# Fitting a minibinder to a Planctomycetia host attachment protein

The surface this binder covers on the host attachment protein from Planctomycetia is a patchwork of helices, loops and a short stretch of strand, with many charged side chains and a few hydrophobic ones. The binder has 82 residues. Every structure here is computed, and each effect on binding comes from a calculated assessment of the interface rather than an experiment.

Target sequence: MSMKAGVWIDHHKAVLIRMTSEGEEITQINSNAEKPFSSAAGSGSDGEHPKNYQSENKQEHKFMNQLNGFYDEVLKALNGADPLLILGPGEAKGEFQKRLQHQHFPARAIEIATADKMSDRQIAARVREHFEASESR

Starting binder sequence: SLFDIINGALDGDYSRKEIKKKVKKALKNASKKDRKKVLKIVLKLFDGKATKKEFLELIKLVPPKYRGYLKFRLRRFLFANN

Structure prediction before any mutation:
Amino acid sequence: MSMKAGVWIDHHKAVLIRMTSEGEEITQINSNAEKPFSSAAGSGSDGEHPKNYQSENKQEHKFMNQLNGFYDEVLKALNGADPLLILGPGEAKGEFQKRLQHQHFPARAIEIATADKMSDRQIAARVREHFEASESR
Amino acid sequence: SLFDIINGALDGDYSRKEIKKKVKKALKNASKKDRKKVLKIVLKLFDGKATKKEFLELIKLVPPKYRGYLKFRLRRFLFANN
């Protein structure tokens, strides 16, 4: 009945590996967060620089709210996990960890590490190896 | 562009290998020393370990029109990784 979990997370998705005595489950949760600015997003003629200060502030707040909603969805899916391993590239892993703290997520053993983009199979293997190494001590 | 590389590293859009290739291409006309310095900082952003000073060094290297947005990203970065 106890659950160990790992999550690989970036600003676009979270891949959850939930492990119990019943087995391993892999789930993906997608973010719908829209970046306030991206020169690579194929925005038309004038997407490279937001010029309207009021519009920029609203877009930034919208982005933050969307990310926090996404992080809340992920933490709900991880409910009951202890230990928890957080993996990912970039900012999202640190942001998610902060969100867990603010929401008083009850896990007592939370670890965080940088990880590159990986396939779901690679993520599952990484999470398995992490918890197996901990148990062999 | 360097702006795109910085944002991609922060957002998790690129692997470490892709970041290395993109920095080399974007700074092909810079010295090897300058390319290595930029790469080191971008990878530290990717790891969540860059200092405020290091992030500001990257901001100085992008066109002024992008600097406001990157200062927004800096504030978020410092919050997430304090």

All swaps are in the binder. Each variant is made from the best design so far and compared with it.

## L10Q, D11R, F72K

What happens with L10Q and D11R in helix 1, plus F72K in helix 5?

Prediction: The variant scores far below the starting design and has no reliable pose. Originally, L10 and F72 rest against target E91 and E60, while D11 hydrogen-bonds to target H11 and forms a salt bridge with target K35. Arginine may repel that lysine, though the swaps cannot be judged separately.

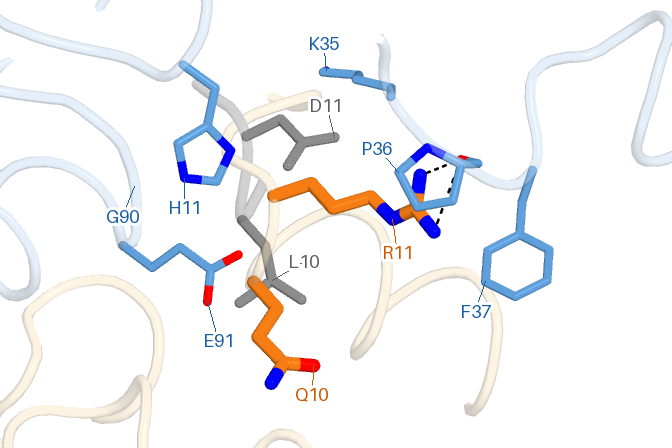
D11R and L10Q near target H11, K35 and E91, with old side chains gray, new ones orange and target residues blue. Each close-up shows one of several predicted models, with close polar atoms joined by dashes; the text goes by what most predictions agree on, which may be fewer bonds.

## F46Y, D47E, R76S

How do F46Y and D47E in helix 3 fare alongside R76S in helix 5?

Prediction: The score is essentially unchanged, and the starting design stays. Y46 keeps phenylalanine's packing against target P89 and T114 and adds a hydrogen bond to target D116. The longer E47 also lies against T114, but S76 gives up arginine's salt bridge to target E95 and most of its contact with M64. Gains and losses may cancel.

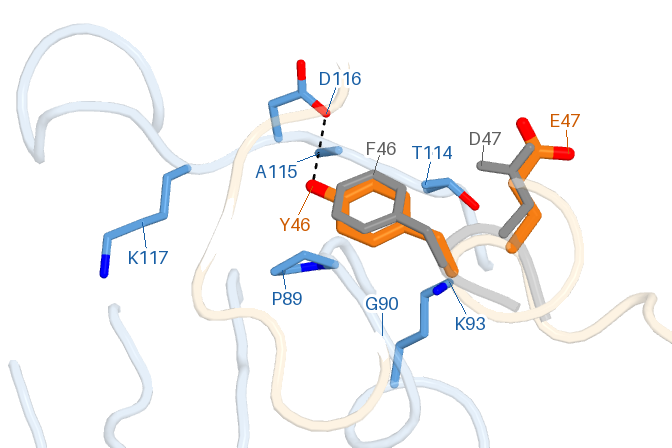
F46Y and D47E beside target P89, K93, T114 and D116.

## L10F, R73W

What if L10F and R73W put aromatic rings in helices 1 and 5?

Prediction: The variant underperforms in silico, and its placement is uncertain. Both original residues meet target E91, L10 through packing and a backbone hydrogen bond, R73 through a salt bridge. Tryptophan cannot supply that charge, and the rings may crowd the site.

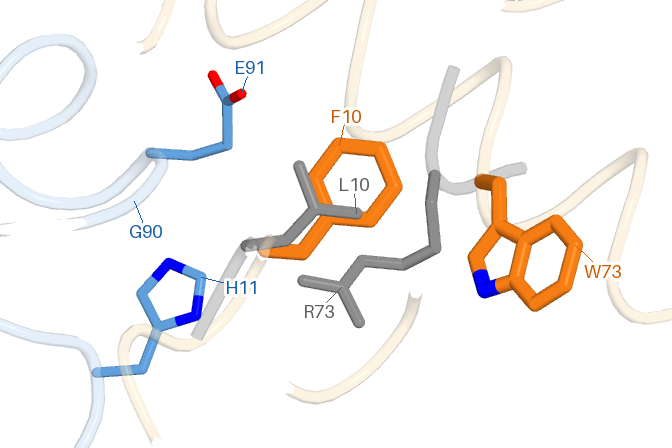
L10F and R73W around target H11, G90 and E91.

## Y14E, S15H, Y69I

What follows from Y14E and S15H in the loop after helix 1, with Y69I in helix 5?

Prediction: Predicted affinity is lower, with no dependable pose. Y14 and S15 only graze target D116 and K117, whereas Y69 lies against target F37. Losing that aromatic pairing could matter, as could bringing a glutamate near D116.

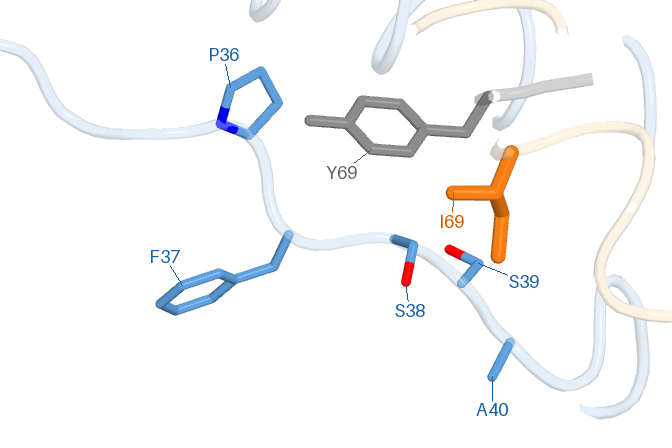
Y69I near target P36, F37 and S38.

## Y14S, Y69F, F77D

How does the binder respond to Y14S in that loop, plus Y69F and F77D in helix 5?

Prediction: The modelled interface deteriorates sharply, leaving the pose unresolved. Phenylalanine retains the ring that Y69 sets against target F37, and Y14 has little target contact to lose. F77D is a plausible culprit because it places an acid near target E91.

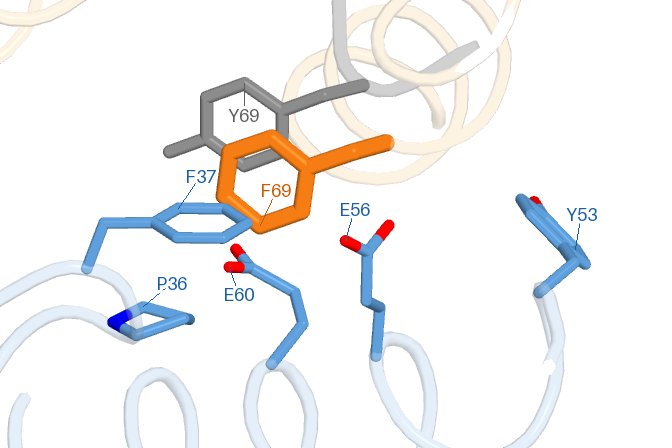
Y69F with target F37, Y53 and E60.

## D11N, D47Q, N82W

What do D11N, D47Q and the C-terminal swap N82W do together?

Prediction: This variant scores below the starting design and cannot be placed with confidence. D47 and N82 lie at the fringe of the interface, but D11 pairs with target K35. Neutral asparagine cannot form that salt bridge, which may outweigh any relief of repulsion from target E91.

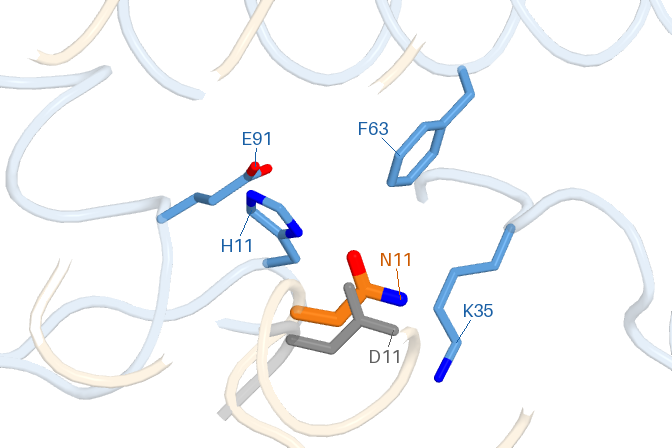
D11N near target H11, K35 and E91.

## F46K, F77A, N82H

What comes of F46K in helix 3, F77A in helix 5 and N82H at the terminus?

Prediction: The modelled interface improves greatly, making this the best design so far. F46 lay against target P89, T114 and D116. Lysine still packs against T114 and keeps the backbone hydrogen bond to target K93, but it also forms a salt bridge with D116 and hydrogen-bonds to the P89 backbone. A flexible chain with a positive tip seems well suited to these oxygen atoms.

Position 77 goes from brushing target E91 to a backbone hydrogen bond with target K98, so the credit may be shared. H82 makes no lasting contact, and binder D13 and A80 lose interactions. All three swaps carry forward.

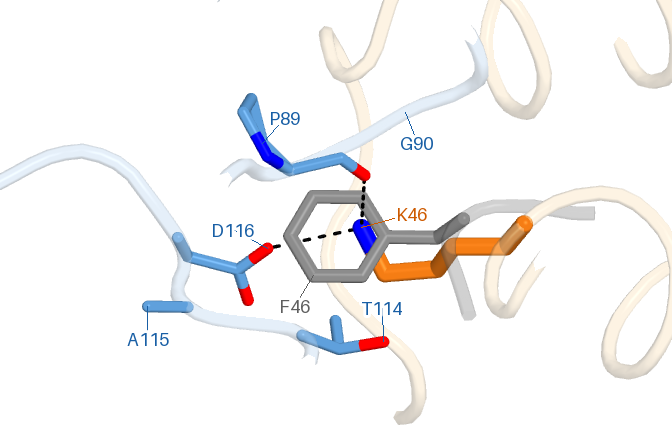
F46K beside target P89, T114 and D116.

## F72K, A77Y

What is the effect of F72K and A77Y, both in helix 5?

Prediction: The variant outperforms the best design so far in silico, and both swaps are kept. Where F72 rested on target E60, K72 lies along target Y53 and hydrogen-bonds to N57, using both its hydrocarbon stem and its polar tip. Y77 loses the bond to target K98 and finds no stable partner.

The pose also shifts: binder A80 regains target E95, while binder L10, Y66 and R76 lose packing against target E91, H49 and F63, respectively. The gain may reflect this repositioning. F72K also appeared in the first variant, which suggests that the accompanying swaps or the surrounding sequence caused that drop.

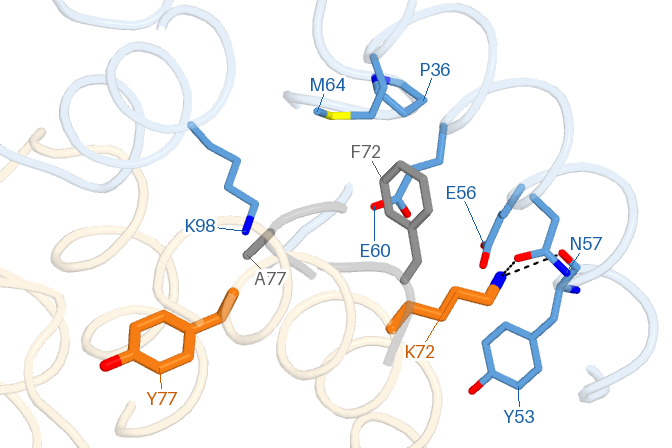
F72K and A77Y with target Y53, N57, E60 and K98.

## G12Q, R16N, N81Y

How does the design fare with G12Q in a loop, R16N in helix 2 and N81Y in helix 5?

Prediction: Predicted affinity is much lower, and no trustworthy pose emerges. The original residues only skim the target, G12 at P89 and G90, R16 at D116 and N81 at G94. Larger side chains at 12 and 81 may not fit, but such light contacts leave the cause unclear.

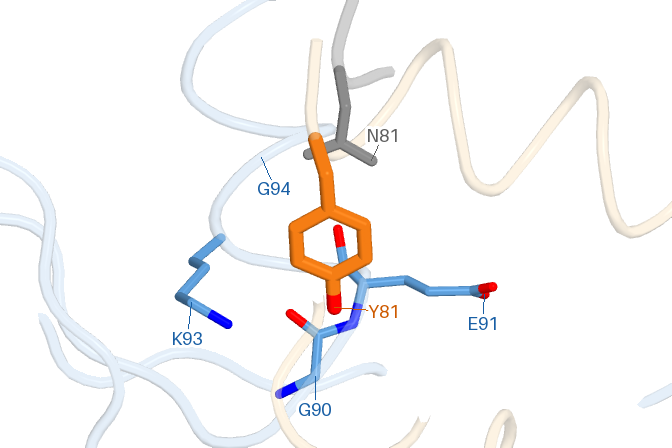
N81Y near target E91, K93 and G94.

## F3M, K46E, R76Y

What happens when F3M in helix 1 joins K46E and R76Y?

Prediction: The variant scores far below the best design so far, with its pose in doubt. By now F3 has no persistent target contact, and R76 rests against target M64. K46E turns the partner of target D116 into a like charge, making repulsion a likely contributor.

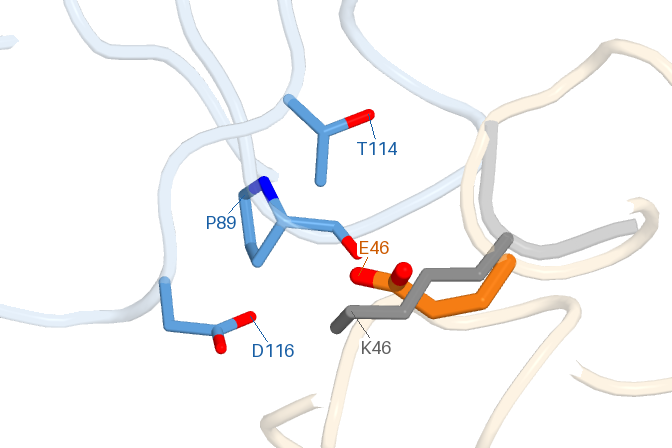
K46E by target P89, T114 and D116, with the variant laid onto the earlier design's pose.

## D47F, Y69D

What results from D47F in helix 3 and Y69D in helix 5?

Prediction: In silico, the variant underperforms badly and lacks a convincing pose. D47 now hydrogen-bonds to target T114, which a phenylalanine side chain cannot do. Y69 no longer has a regular partner on the target, though aspartate there could weaken the helix.

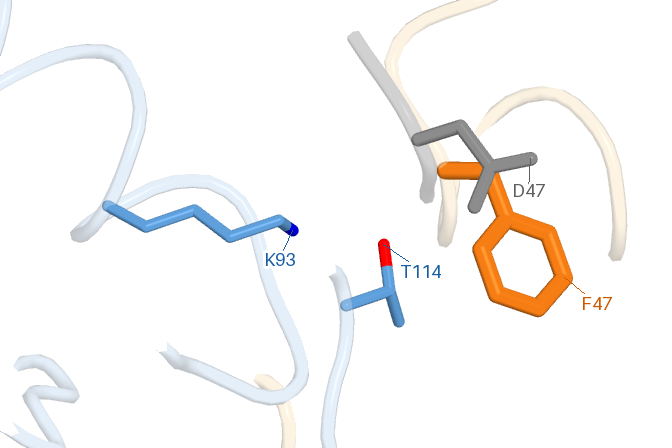
D47F near target K93 and T114.

## D4A, K65N, H82Y

What do D4A in helix 1, K65N in helix 5 and terminal H82Y change?

Prediction: The modelled interface holds about level, so the swaps are not kept. Positions 4 and 65 make no sustained target contact before or after, and either ring at 82 only brushes target K98. This fits their peripheral location.

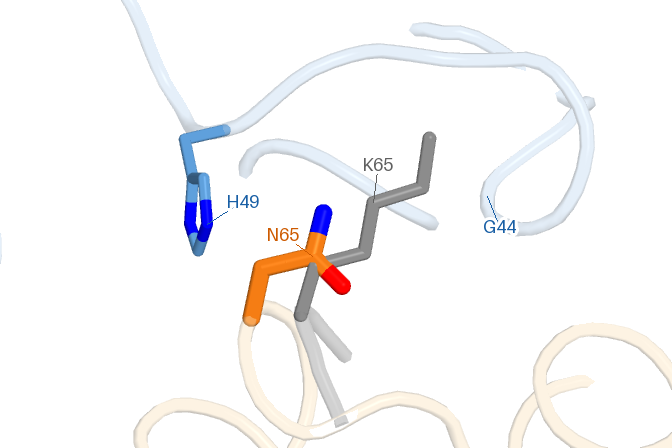
K65N with target G44 and H49.

## L10V, F79H

How do L10V in helix 1 and F79H in helix 5 perform?

Prediction: Predicted affinity is far lower. V10 preserves the backbone hydrogen bond to target E91 and even packs against it. However, F79 lay against target K98 and H102, while the more polar H79 only grazes K98. That lost packing may explain the drop, although valine is also less favorable in a helix than leucine.

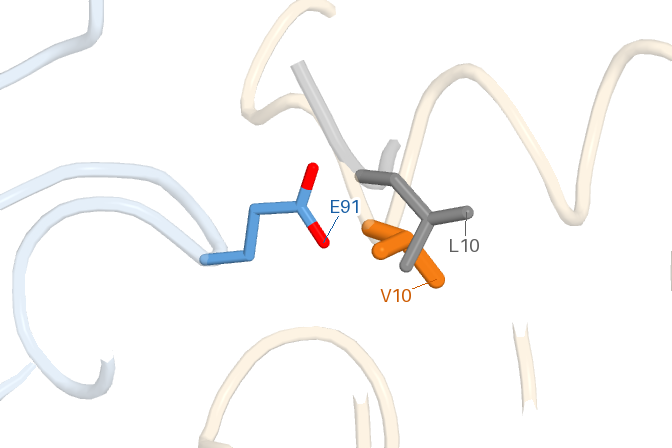
L10V beside target E91.

## L10N, R73I

What is the outcome of pairing L10N with R73I?

Prediction: The modelled interface deteriorates severely, and the binder's position becomes uncertain. Isoleucine cannot reproduce the salt bridge from R73 to target E91. Asparagine might also unsettle helix 1, where the backbone of residue 10 bonds to that same glutamate.

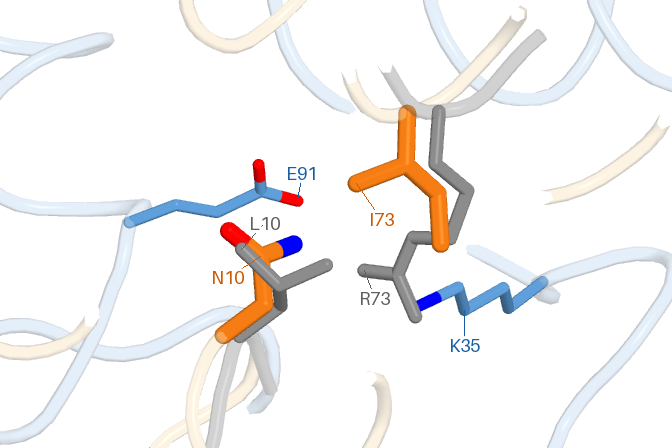
L10N and R73I near target K35 and E91.

## K46R, R76M, A80N

What follows from K46R in helix 3, with R76M and A80N in helix 5?

Prediction: The variant scores well below the best design so far, a large drop. R46 keeps the salt bridge to target D116 but loses lysine's hydrogen bond to P89 and its packing against T114, suggesting that shape matters as well as charge. M76 and N80 still meet target M64 and E95, though removing the charge at 76 or enlarging residue 80 could also contribute.

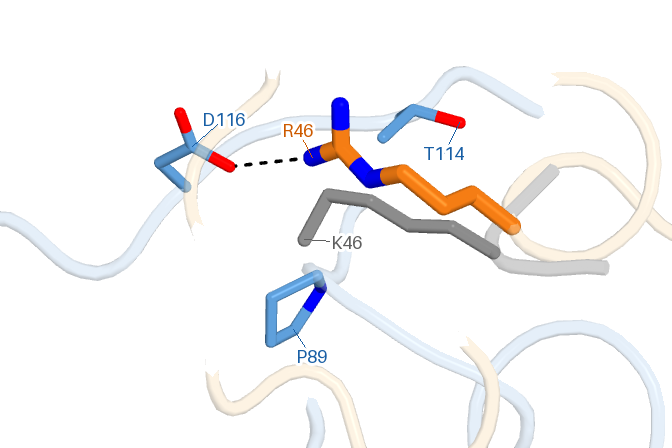
K46R beside target P89, T114 and D116.

## D4P, L10K

What happens with D4P and L10K, both in helix 1?

Prediction: Predicted affinity is markedly lower. K10 keeps the backbone bond to target E91 and adds packing and a salt bridge there, while binder K46 loses its packing against target T114. Neither residue at position 4 holds a target contact. The contacts hardly explain so large a drop; proline may distort the helix, or leucine may support the binder's fold.

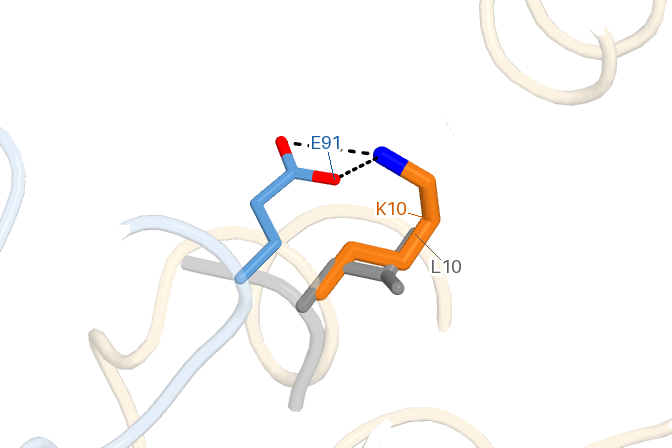
L10K beside target E91.

## F3Y, D4K, Y66N

How do F3Y and D4K in helix 1 fare with Y66N in helix 5?

Prediction: The variant scores above the best design so far and replaces it. Positions 3 and 4 have no lasting target contact before or after, and N66 only grazes target E48, where Y66 had no stable partner. These contacts do not account for the gain, though a more positive binder may suit the acidic surface.

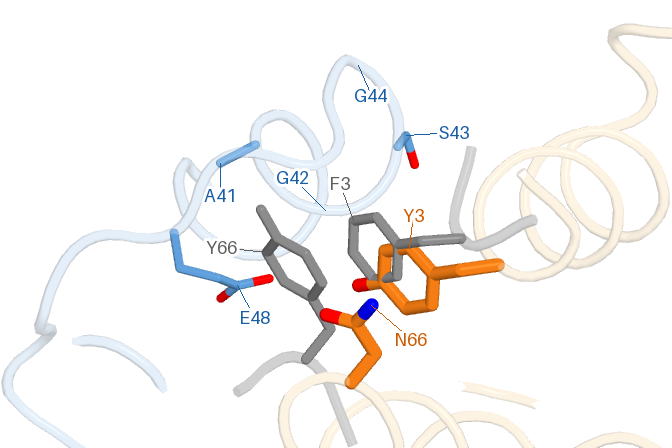
F3Y and Y66N near target G42, S43, G44 and E48.

## The resulting design

The best design overall carries F3Y, D4K, F46K, Y66N, F72K, F77Y and N82H. It scores far above the starting design, and its interface is modelled with confidence.

Final binder sequence: SLYKIINGALDGDYSRKEIKKKVKKALKNASKKDRKKVLKIVLKLKDGKATKKEFLELIKLVPPKNRGYLKKRLRRYLFANH

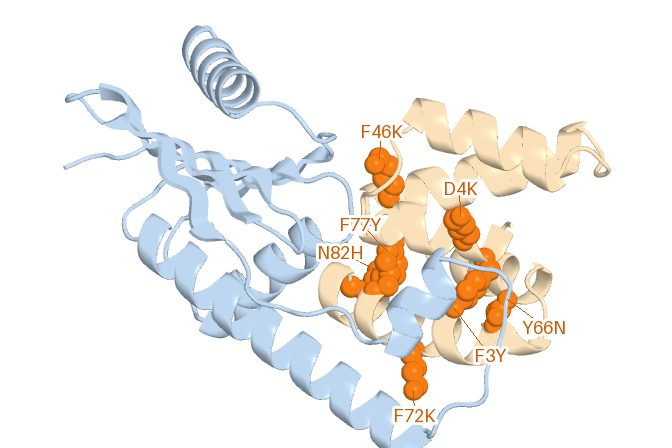
The whole final complex, with the target pale blue, the binder pale orange and side chains that differ from the start as orange spheres.

## What this target wants from a binder

The predictions favor positive side chains placed against the target's acids, although swaps always came in groups, so individual preferences are inferred. Lysine at binder position 46 reaches target D116, P89 and T114 together, with binder D47 also hydrogen-bonding to T114. In helix 5, K72 bonds to target N57, R73 pairs with E91, and R76 pairs with E60 and E91 while resting on M64. Serine at 76 was tolerated in one early combination.

Elsewhere, the predictions favor an acid at binder position 11 for target K35, a hydrophobic ring at 79 for target K98 and H102, and small alanine at 80 against target E95. They also favor keeping L10, whose backbone bonds to target E91, since every variant replacing it scored lower.

The changes to avoid, on this computed evidence, are glutamate or arginine at 46, loss of charge at 11 or 73, bulky residues at 12 and 81, and proline in helix 1. An added salt bridge does not by itself ensure higher predicted affinity.